# Mutating a nanobody against a SpoVG family protein

The target is a SpoVG family protein from Ezakiella.

Target sequence: MEITSVNVRLMENTGKLKAVCKVVMDDELAIHELKIIEGIHGLFIAMPSRQVKDEYFDIVHPVTNTMRKKMEEAIFKAYEAELARVD

Starting nanobody, numbered sequentially along the chain: EVQLVESGGGLVQTGGSLRLSCTASGSSLRLDLMGWYRQVPGTQYELVAGIDDYGNTKYEDSVKGRFTISRDNAKNTLYLQMNSLKPEDTGMYYCAGQNVRTFVVSWGQGTQVTVSS

Predicted starting complex, target first:
Amino acid sequence: MEITSVNVRLMENTGKLKAVCKVVMDDELAIHELKIIEGIHGLFIAMPSRQVKDEYFDIVHPVTNTMRKKMEEAIFKAYEAELARVD
Amino acid sequence: EVQLVESGGGLVQTGGSLRLSCTASGSSLRLDLMGWYRQVPGTQYELVAGIDDYGNTKYEDSVKGRFTISRDNAKNTLYLQMNSLKPEDTGMYYCAGQNVRTFVVSWGQGTQVTVSS
Repeated sequence: MEITSVNVRLMENTGKLKAVCKVVMDDELAIHELKIIEGIHGLFIAMPSRQVKDEYFDIVHPVTNTMRKKMEEAIFKAYEAELARVD
Repeated sequence: EVQLVESGGGLVQTGGSLRLSCTASGSSLRLDLMGWYRQVPGTQYELVAGIDDYGNTKYEDSVKGRFTISRDNAKNTLYLQMNSLKPEDTGMYYCAGQNVRTFVVSWGQGTQVTVSS
């Protein structure tokens, strides 16, 4: 599977949530609500998740390291581009 | 709420090894990001090693190849294996963890590591 587009919406604040993203896979499948979060040791991409009581469960996630790395690379690249575009 | 307790610090000679442990307890134990931080006398706090839910690791350059971070989710425990210790590794070592959905960060009280020459 290939990421064919990434849309990045930057957050207007100094909080830990930096962006909300949408990715399109193979021009055929859209995944919404991916989040870029400033974690304690750098940026982290949180998959779309559902809260059940006090726990969070990913509802969409890569199941291979190859796909995970593809997603991370594409999303971080788009995030950096969006930061440069608006600054 | 998550509580973190470190152990395994102590006094060791140059070239020696220590294994730090950090055990998590509390009502919610999902910590998407975990790491070890240290404060070396006369310096600011610095990230020593970090690990995420997917097993991706990050190391400060000065410890790379000597230190290994790992976690055991069955025991809710984070480890730092420190090999080939040097006097400049002396400092207070803190375990930290973060739930990236709530943004809550939890810190331990620290464990002292002292490396004698």

All structures and binding effects here are computed rather than measured, so they may be mistaken.

## Variant 1

Q: Following tyrosine 54 to isoleucine, glycine 97 to arginine and phenylalanine 103 to serine, how does the nanobody compare with the starting template?

A: It is predicted to bind worse. Neither version has a reliable placement on the target, so contacts cannot explain these CDR2 and CDR3 changes.

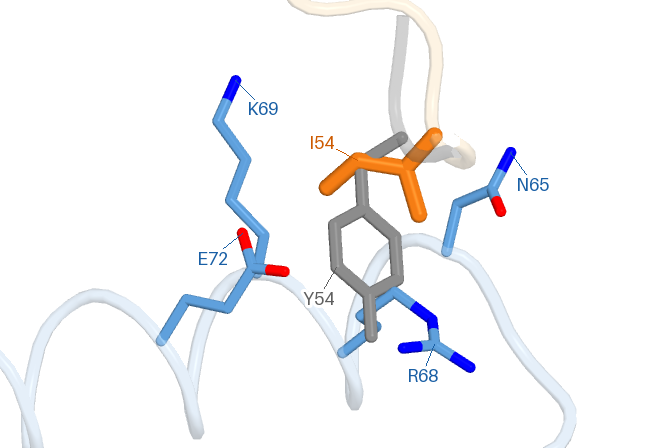
Tyrosine 54 to isoleucine near target Arg68 and Lys69, with the old binder overlaid on the new pose (old side chains gray, new orange, target blue). Each close-up shows one of several predicted models, with close polar atoms joined by dashes; the description keeps to bonds found in a majority of the models.

## Variant 2

Q: True or false: tyrosine 54 to phenylalanine, glutamine 98 to tryptophan and phenylalanine 103 to tyrosine would boost affinity.

A: False; predicted affinity goes down. The mutations shift a hydroxyl from CDR2 to CDR3 and add a large ring, but the pose stays unresolved.

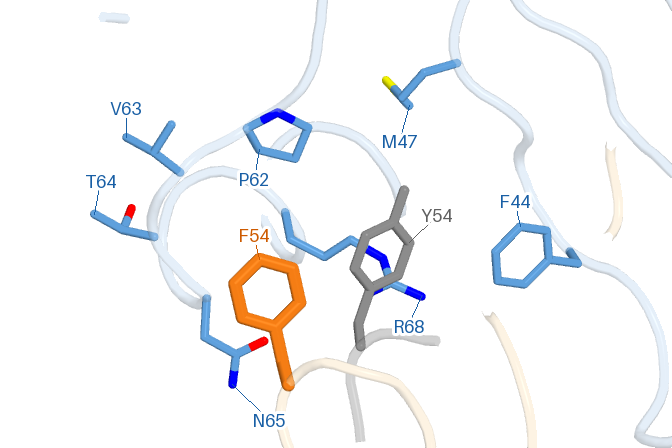
Tyrosine 54 to phenylalanine, with target Phe44, Pro62 and Arg68.

## Variant 3

Q: Is the binder improved by aspartate 52 to asparagine and lysine 58 to aspartate?

A: It appears not; modelled binding worsens. CDR2 loses one negative charge and has a positive one reversed, with no dependable contacts to show which matters.

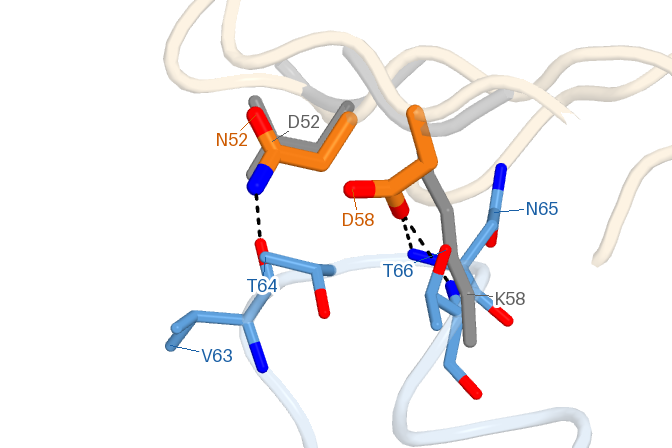
Both mutations near target Val63 to Thr66, with the old binder overlaid on the new pose.

## Variant 4

Q: Consider methionine 34 to glutamate and glycine 97 to phenylalanine. Do they raise, lower or preserve binding?

A: They lower it, by prediction. A charge and a bulky ring at the bases of CDR1 and CDR3 might disturb the fold, though the uncertain pose cannot confirm this.

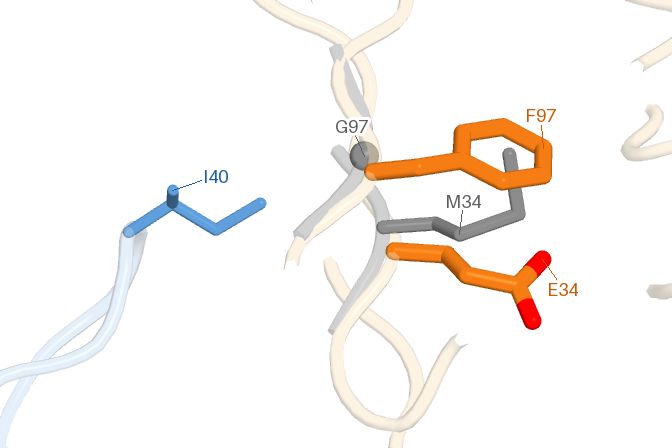
The mutations at 34 and 97, with target Ile40.

## Variant 5

Q: Better, worse or tie: glycine 50 to leucine, arginine 101 to phenylalanine and phenylalanine 103 to valine?

A: Worse, as computed. Extra hydrophobic surface in CDR2 and CDR3 still yields no clear docking position. The starting sequence remains the template.

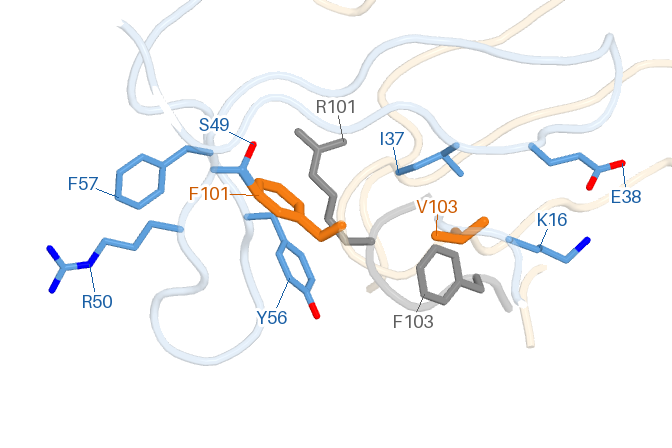
The mutations at 101 and 103, with target Lys16, Ile37 and Tyr56.

## Variant 6

Q: Do serine 28 to glycine, asparagine 56 to aspartate and arginine 101 to tyrosine weaken or strengthen the binder's grip?

A: They are predicted to strengthen it, and this becomes the template. A credible pose now emerges. In CDR3, binder Tyr101 lies against target Ala46, Ser49 and Tyr56, and hydrogen bonds to target Asp58 and the Met47 backbone. Tyrosine plausibly suits this strand surface by combining a flat ring with a polar tip.

In CDR2, binder Asp56 forms a salt bridge with Lys69 on a target helix, despite the like charge of target Glu72 nearby. Gly28 in CDR1 makes no lasting contact. The mutations arrive together, so none can claim the gain alone.

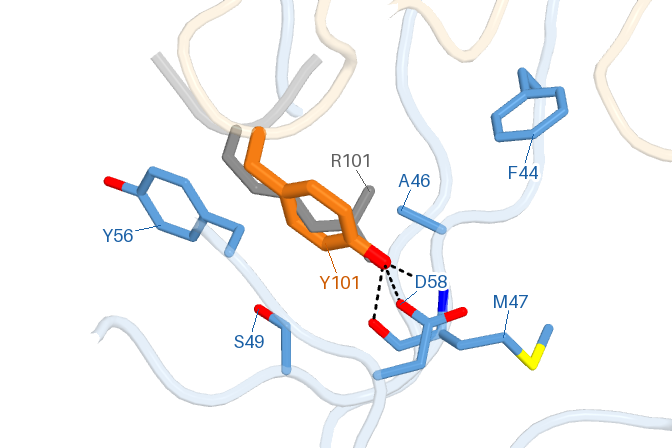
Arginine 101 to tyrosine, with target Ala46, Met47, Ser49, Tyr56 and Asp58.

## Variant 7

Q: After leucine 33 to valine and tyrosine 54 to asparagine, how does binding compare with the template?

A: It is predicted to be far worse, and the pose becomes uncertain. In the template, CDR1's Leu33 nestles against target Gly39, Ile40 and Phe44, while Tyr54 leans on target Pro62 and Arg68. Both replacements are smaller and may fall short of those surfaces.

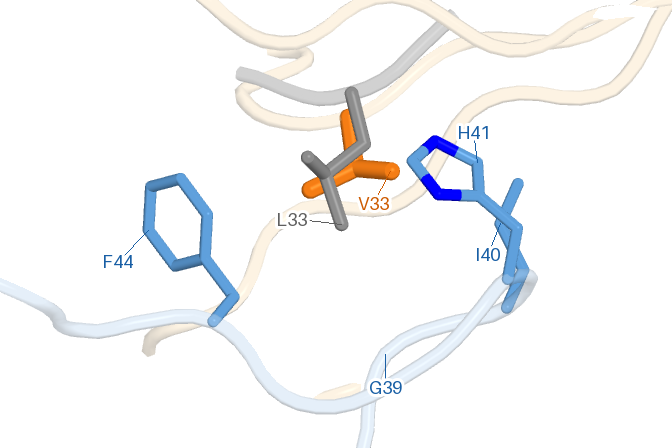
Leucine 33 to valine, with target Gly39, Ile40 and Phe44.

## Variant 8

Q: True or false: glycine 35 to aspartate, aspartate 53 to glutamate, lysine 58 to arginine and valine 100 to histidine would boost affinity.

A: False; computed affinity drops sharply and the placement is lost. Binder Val100 sat against target Ile37 and Phe44, a greasy patch that may suit polar histidine poorly. Binder Gly35 and Asp53 only grazed target His41 and Phe44 respectively, and Lys58 hydrogen bonded to the His41 backbone. Any of the changes could be responsible.

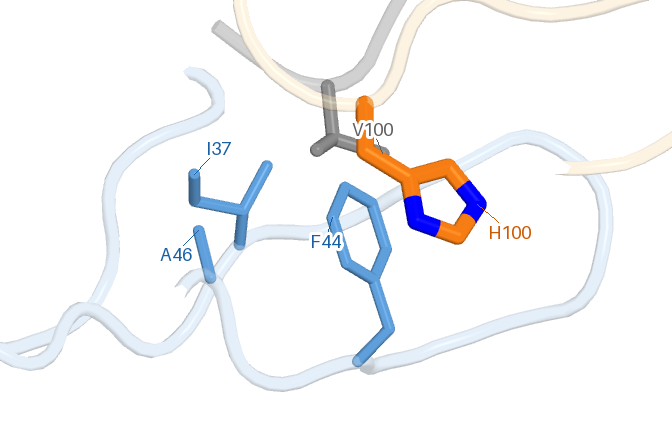
Valine 100 to histidine, with target Ile37, Phe44 and Ala46.

## Variant 9

Q: Is the binder improved by arginine 30 to methionine and glutamine 98 to tryptophan?

A: Apparently not; predicted binding worsens, leaving no trustworthy pose. CDR1's Arg30 had a salt bridge to target Asp58 and a hydrogen bond to the target's Tyr56 backbone, neither of which methionine's side chain can replace. Binder Gln98 rested on target Gly39 and Ile40, hydrogen bonding to the latter's backbone, where tryptophan may be too bulky.

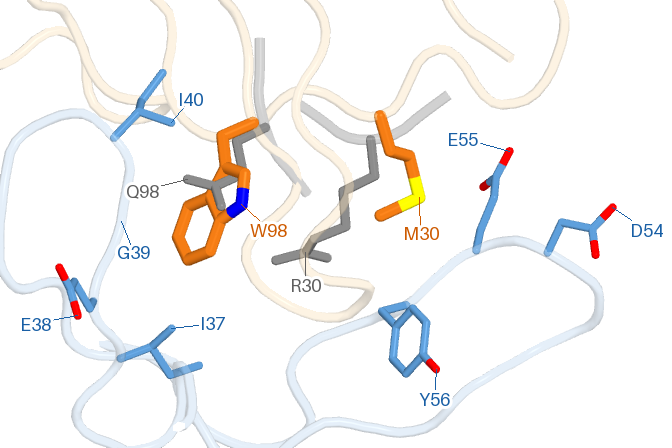
The mutations at 30 and 98, with target Gly39, Ile40 and Tyr56.

## Variant 10

Q: Consider arginine 30 to leucine, glycine 50 to proline, aspartate 52 to glutamate and aspartate 56 to asparagine. Is binding raised, lowered or preserved?

A: Greatly lowered in the model, with no settled pose. The charges that paired with target Asp58 and Lys69 both disappear. Proline may also distort the binder's strand beside target His41, and Glu52 retains a charge that sat near target Glu72.

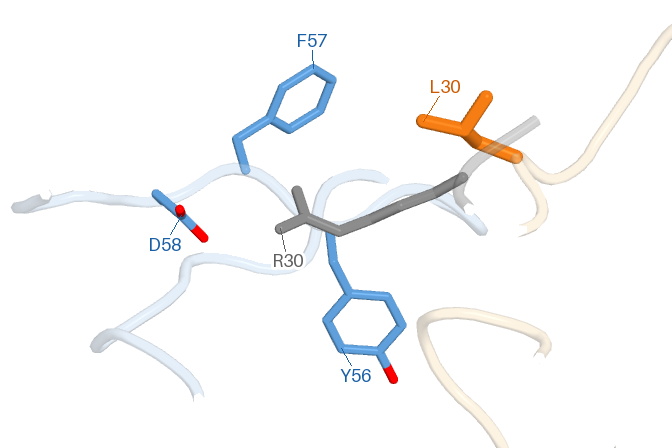
Arginine 30 to leucine near target Tyr56 and Asp58, with the variant overlaid on the earlier pose.

## Variant 11

Q: Better, worse or tie: glutamine 98 to glutamate, threonine 102 to serine and phenylalanine 103 to glycine?

A: A predicted tie, so the template stays. Binder Glu98 keeps glutamine's contacts and adds a salt bridge to target Lys16. Gly103 gives up the ring's contacts with target Lys16, Leu17 and Ile37 but makes a backbone hydrogen bond to Lys16. Ser102 only brushes target Tyr56, while binder Asp32 newly meets target Phe44. Gains and losses may cancel.

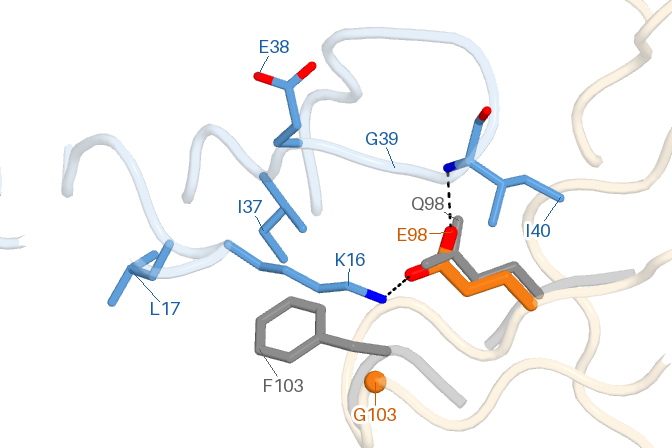
The mutations at 98 and 103, with target Lys16, Leu17, Ile37 and Ile40.

## Variant 12

Q: Would leucine 33 to isoleucine and lysine 58 to arginine loosen or tighten the grip?

A: They are expected to loosen it. Both swaps are conservative, yet the pose becomes unreliable. The fit around target Gly39 to Phe44 may depend on side-chain shape as well as hydrophobicity and charge.

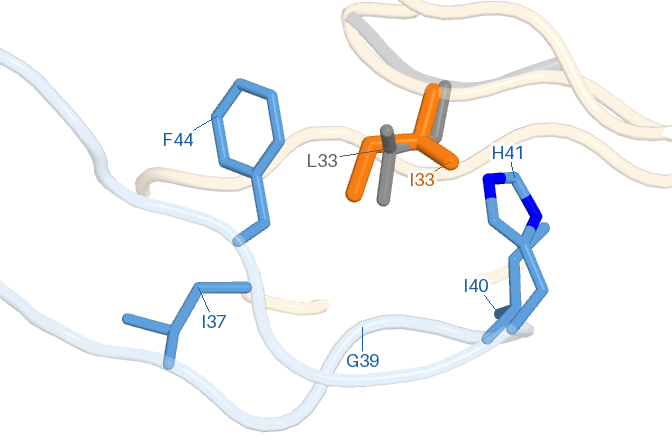
Leucine 33 to isoleucine, with target Gly39, Ile40, His41 and Phe44.

## Variant 13

Q: Following isoleucine 51 to histidine, tyrosine 54 to glutamine and glutamine 98 to tyrosine, how does the binder compare?

A: Its predicted binding is worse, and its position unclear. Binder Ile51 hardly reached target His41, so histidine might instead upset CDR2 itself. Position 54 loses the ring beside target Arg68, and another aromatic at 98 may crowd target Ile40.

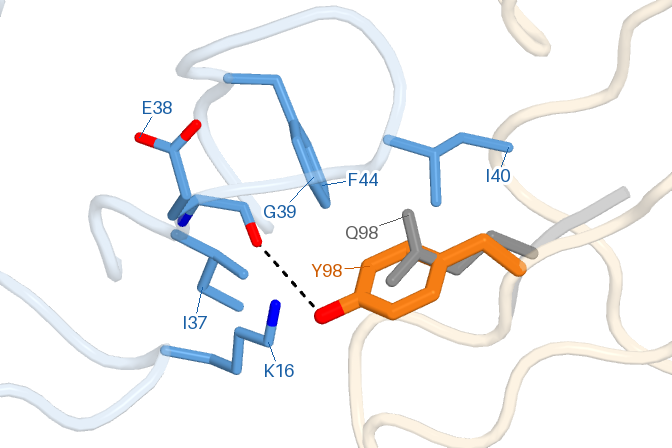
Glutamine 98 to tyrosine, with target Lys16, Gly39 and Ile40.

## Variant 14

Q: True or false: valine 100 to leucine and phenylalanine 103 to glutamine would boost affinity.

A: False; modelled affinity falls, with no firm placement. Both original residues touched target Ile37. Variant 11 tolerates losing the Phe103 ring, which hints that leucine fits poorly against target Ile37 and Phe44, although glutamine could also be at fault.

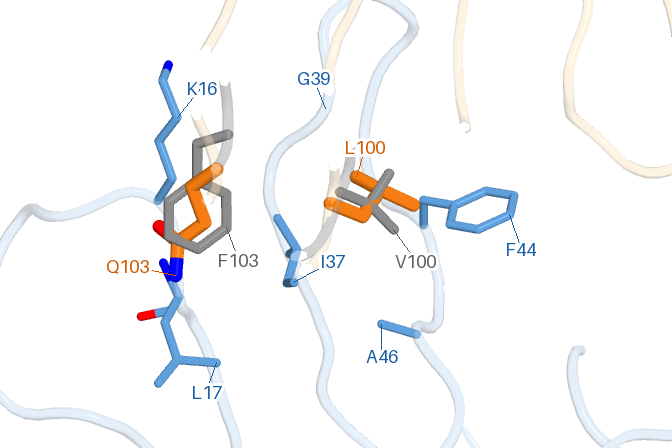
The mutations at 100 and 103, with target Lys16, Ile37 and Phe44.

## Variant 15

Q: Is the binder improved by glycine 28 to alanine and asparagine 99 to glutamine?

A: It appears not; predicted binding is much worse and the pose is lost. Contacts do not explain this, since binder Gly28 had no stable partner and Asn99 only skimmed target Tyr56. Loop shape may be involved.

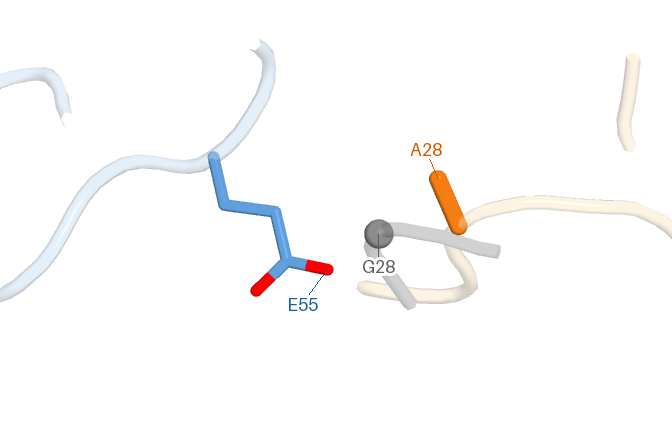
Glycine 28 to alanine, with target Glu55.

## Variant 16

Q: Consider leucine 33 to tyrosine, tyrosine 54 to histidine, aspartate 56 to serine and lysine 58 to serine. Does binding rise, fall or hold?

A: It falls steeply in the prediction, without a convincing pose. Tyrosine may overfill Leu33's place by target Ile40, and histidine offers target Arg68 a smaller ring. The serines cannot keep the salt bridge to target Lys69 and probably cannot reach the target's His41 backbone.

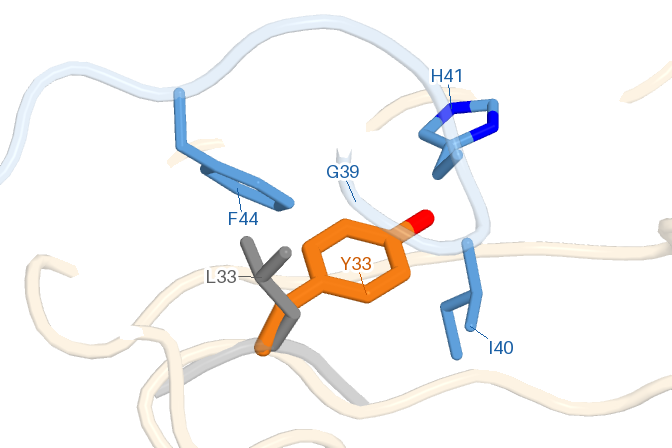
Leucine 33 to tyrosine, with target Gly39, Ile40, His41 and Phe44.

## Variant 17

Q: Better, worse or tie: aspartate 52 to asparagine and aspartate 53 to isoleucine?

A: Far better by prediction, making this the new template. Binder Asn52 keeps its contact with target Phe44 and sheds the charge near target Glu72. Ile53, like the aspartate before it, only grazes Phe44. Binder Ile51 gains a backbone hydrogen bond to target His41, Tyr54 trades target Pro62 for Phe44, and Gln98 slips off target Gly39.

Removing negative charge probably helps CDR2 settle against this aromatic, acid-flanked surface. Neither mutation is tested alone, and Asn52 also appears in the unsuccessful variant 3, with a different partner and template.

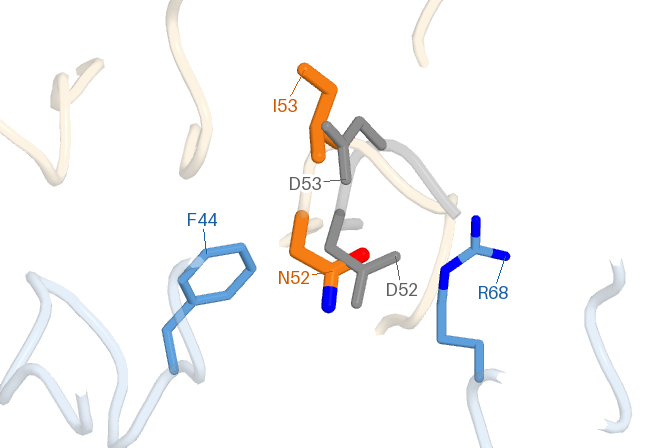
The mutations at 52 and 53, with target Phe44 and Arg68.

## Variant 18

Q: Do tyrosine 54 to phenylalanine, glutamine 98 to glutamate, threonine 102 to serine and phenylalanine 103 to glycine weaken or strengthen the grip?

A: They strengthen the predicted grip, and all are kept. Binder Phe54 holds tyrosine's contacts with target Phe44 and Arg68, and Ile53 now rests properly on Phe44. Glu98 holds on to target Ile40, regains Gly39 and forms a salt bridge with Lys16. Ser102 maintains contact with target Tyr56, while Gly103 leaves target Leu17 and Ile37 and only brushes Lys16.

The same CDR3 mutations tie in variant 11, so the gain could come from Phe54 or from pairing them with the altered CDR2.

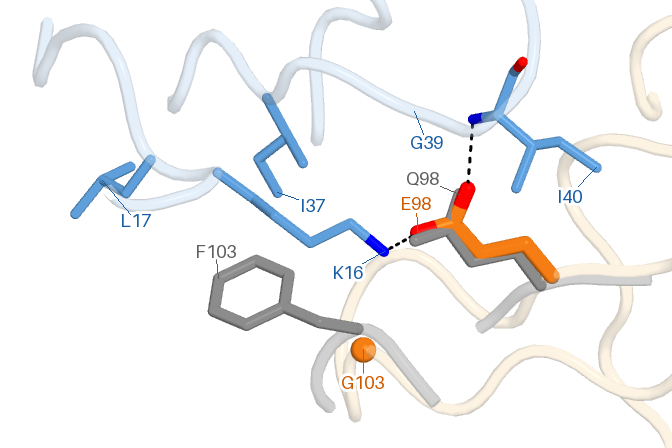
The mutations at 98 and 103, with target Lys16, Leu17, Gly39 and Ile40.

## What this target favors

The best design is variant 18, which also carries the mutations of variants 6 and 17. It is predicted to bind far better than the start, with moderate confidence in the interface.

Final sequence: EVQLVESGGGLVQTGGSLRLSCTASGSGLRLDLMGWYRQVPGTQYELVAGINIFGDTKYEDSVKGRFTISRDNAKNTLYLQMNSLKPEDTGMYYCAGENVYSGVVSWGQGTQVTVSS

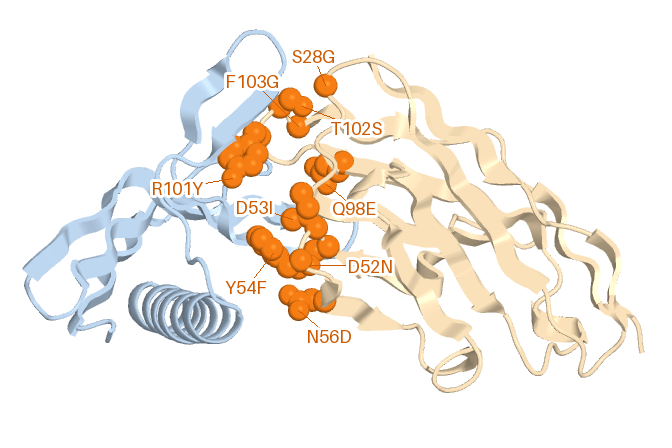
The final complex, with the target pale blue, the binder pale orange and the mutated side chains as orange spheres.

The predictions favor close, uncharged cover for the target's Ile37 to Phe44 stretch. Binder Leu33 and Val100 supply compact hydrophobic side chains, while Asn52, Ile53 and Phe54 gather around target Phe44. The target's Ile40 backbone takes hydrogen bonds from binder Glu98 and framework Tyr37, and target His41 is held by binder Lys58 and the backbones of Met34 and Ile51. Binder Tyr101 brings a ring and hydrogen bonding to the neighboring strands.

Around this center, the models favor complementary charges: binder Arg30 with target Asp58, binder Asp56 with target Arg68 and Lys69, and binder Glu98 with target Lys16. Small residues are tolerated at binder positions 102 and 103.

They disfavor acids at binder positions 52 and 53, aromatics at 98, polar replacements for the ring at 54, loss of the charges at 30 and 56, and even conservative swaps at 28, 33, 58, 99 and 100. Every variant combines mutations, so each of these single-position lessons remains an inference.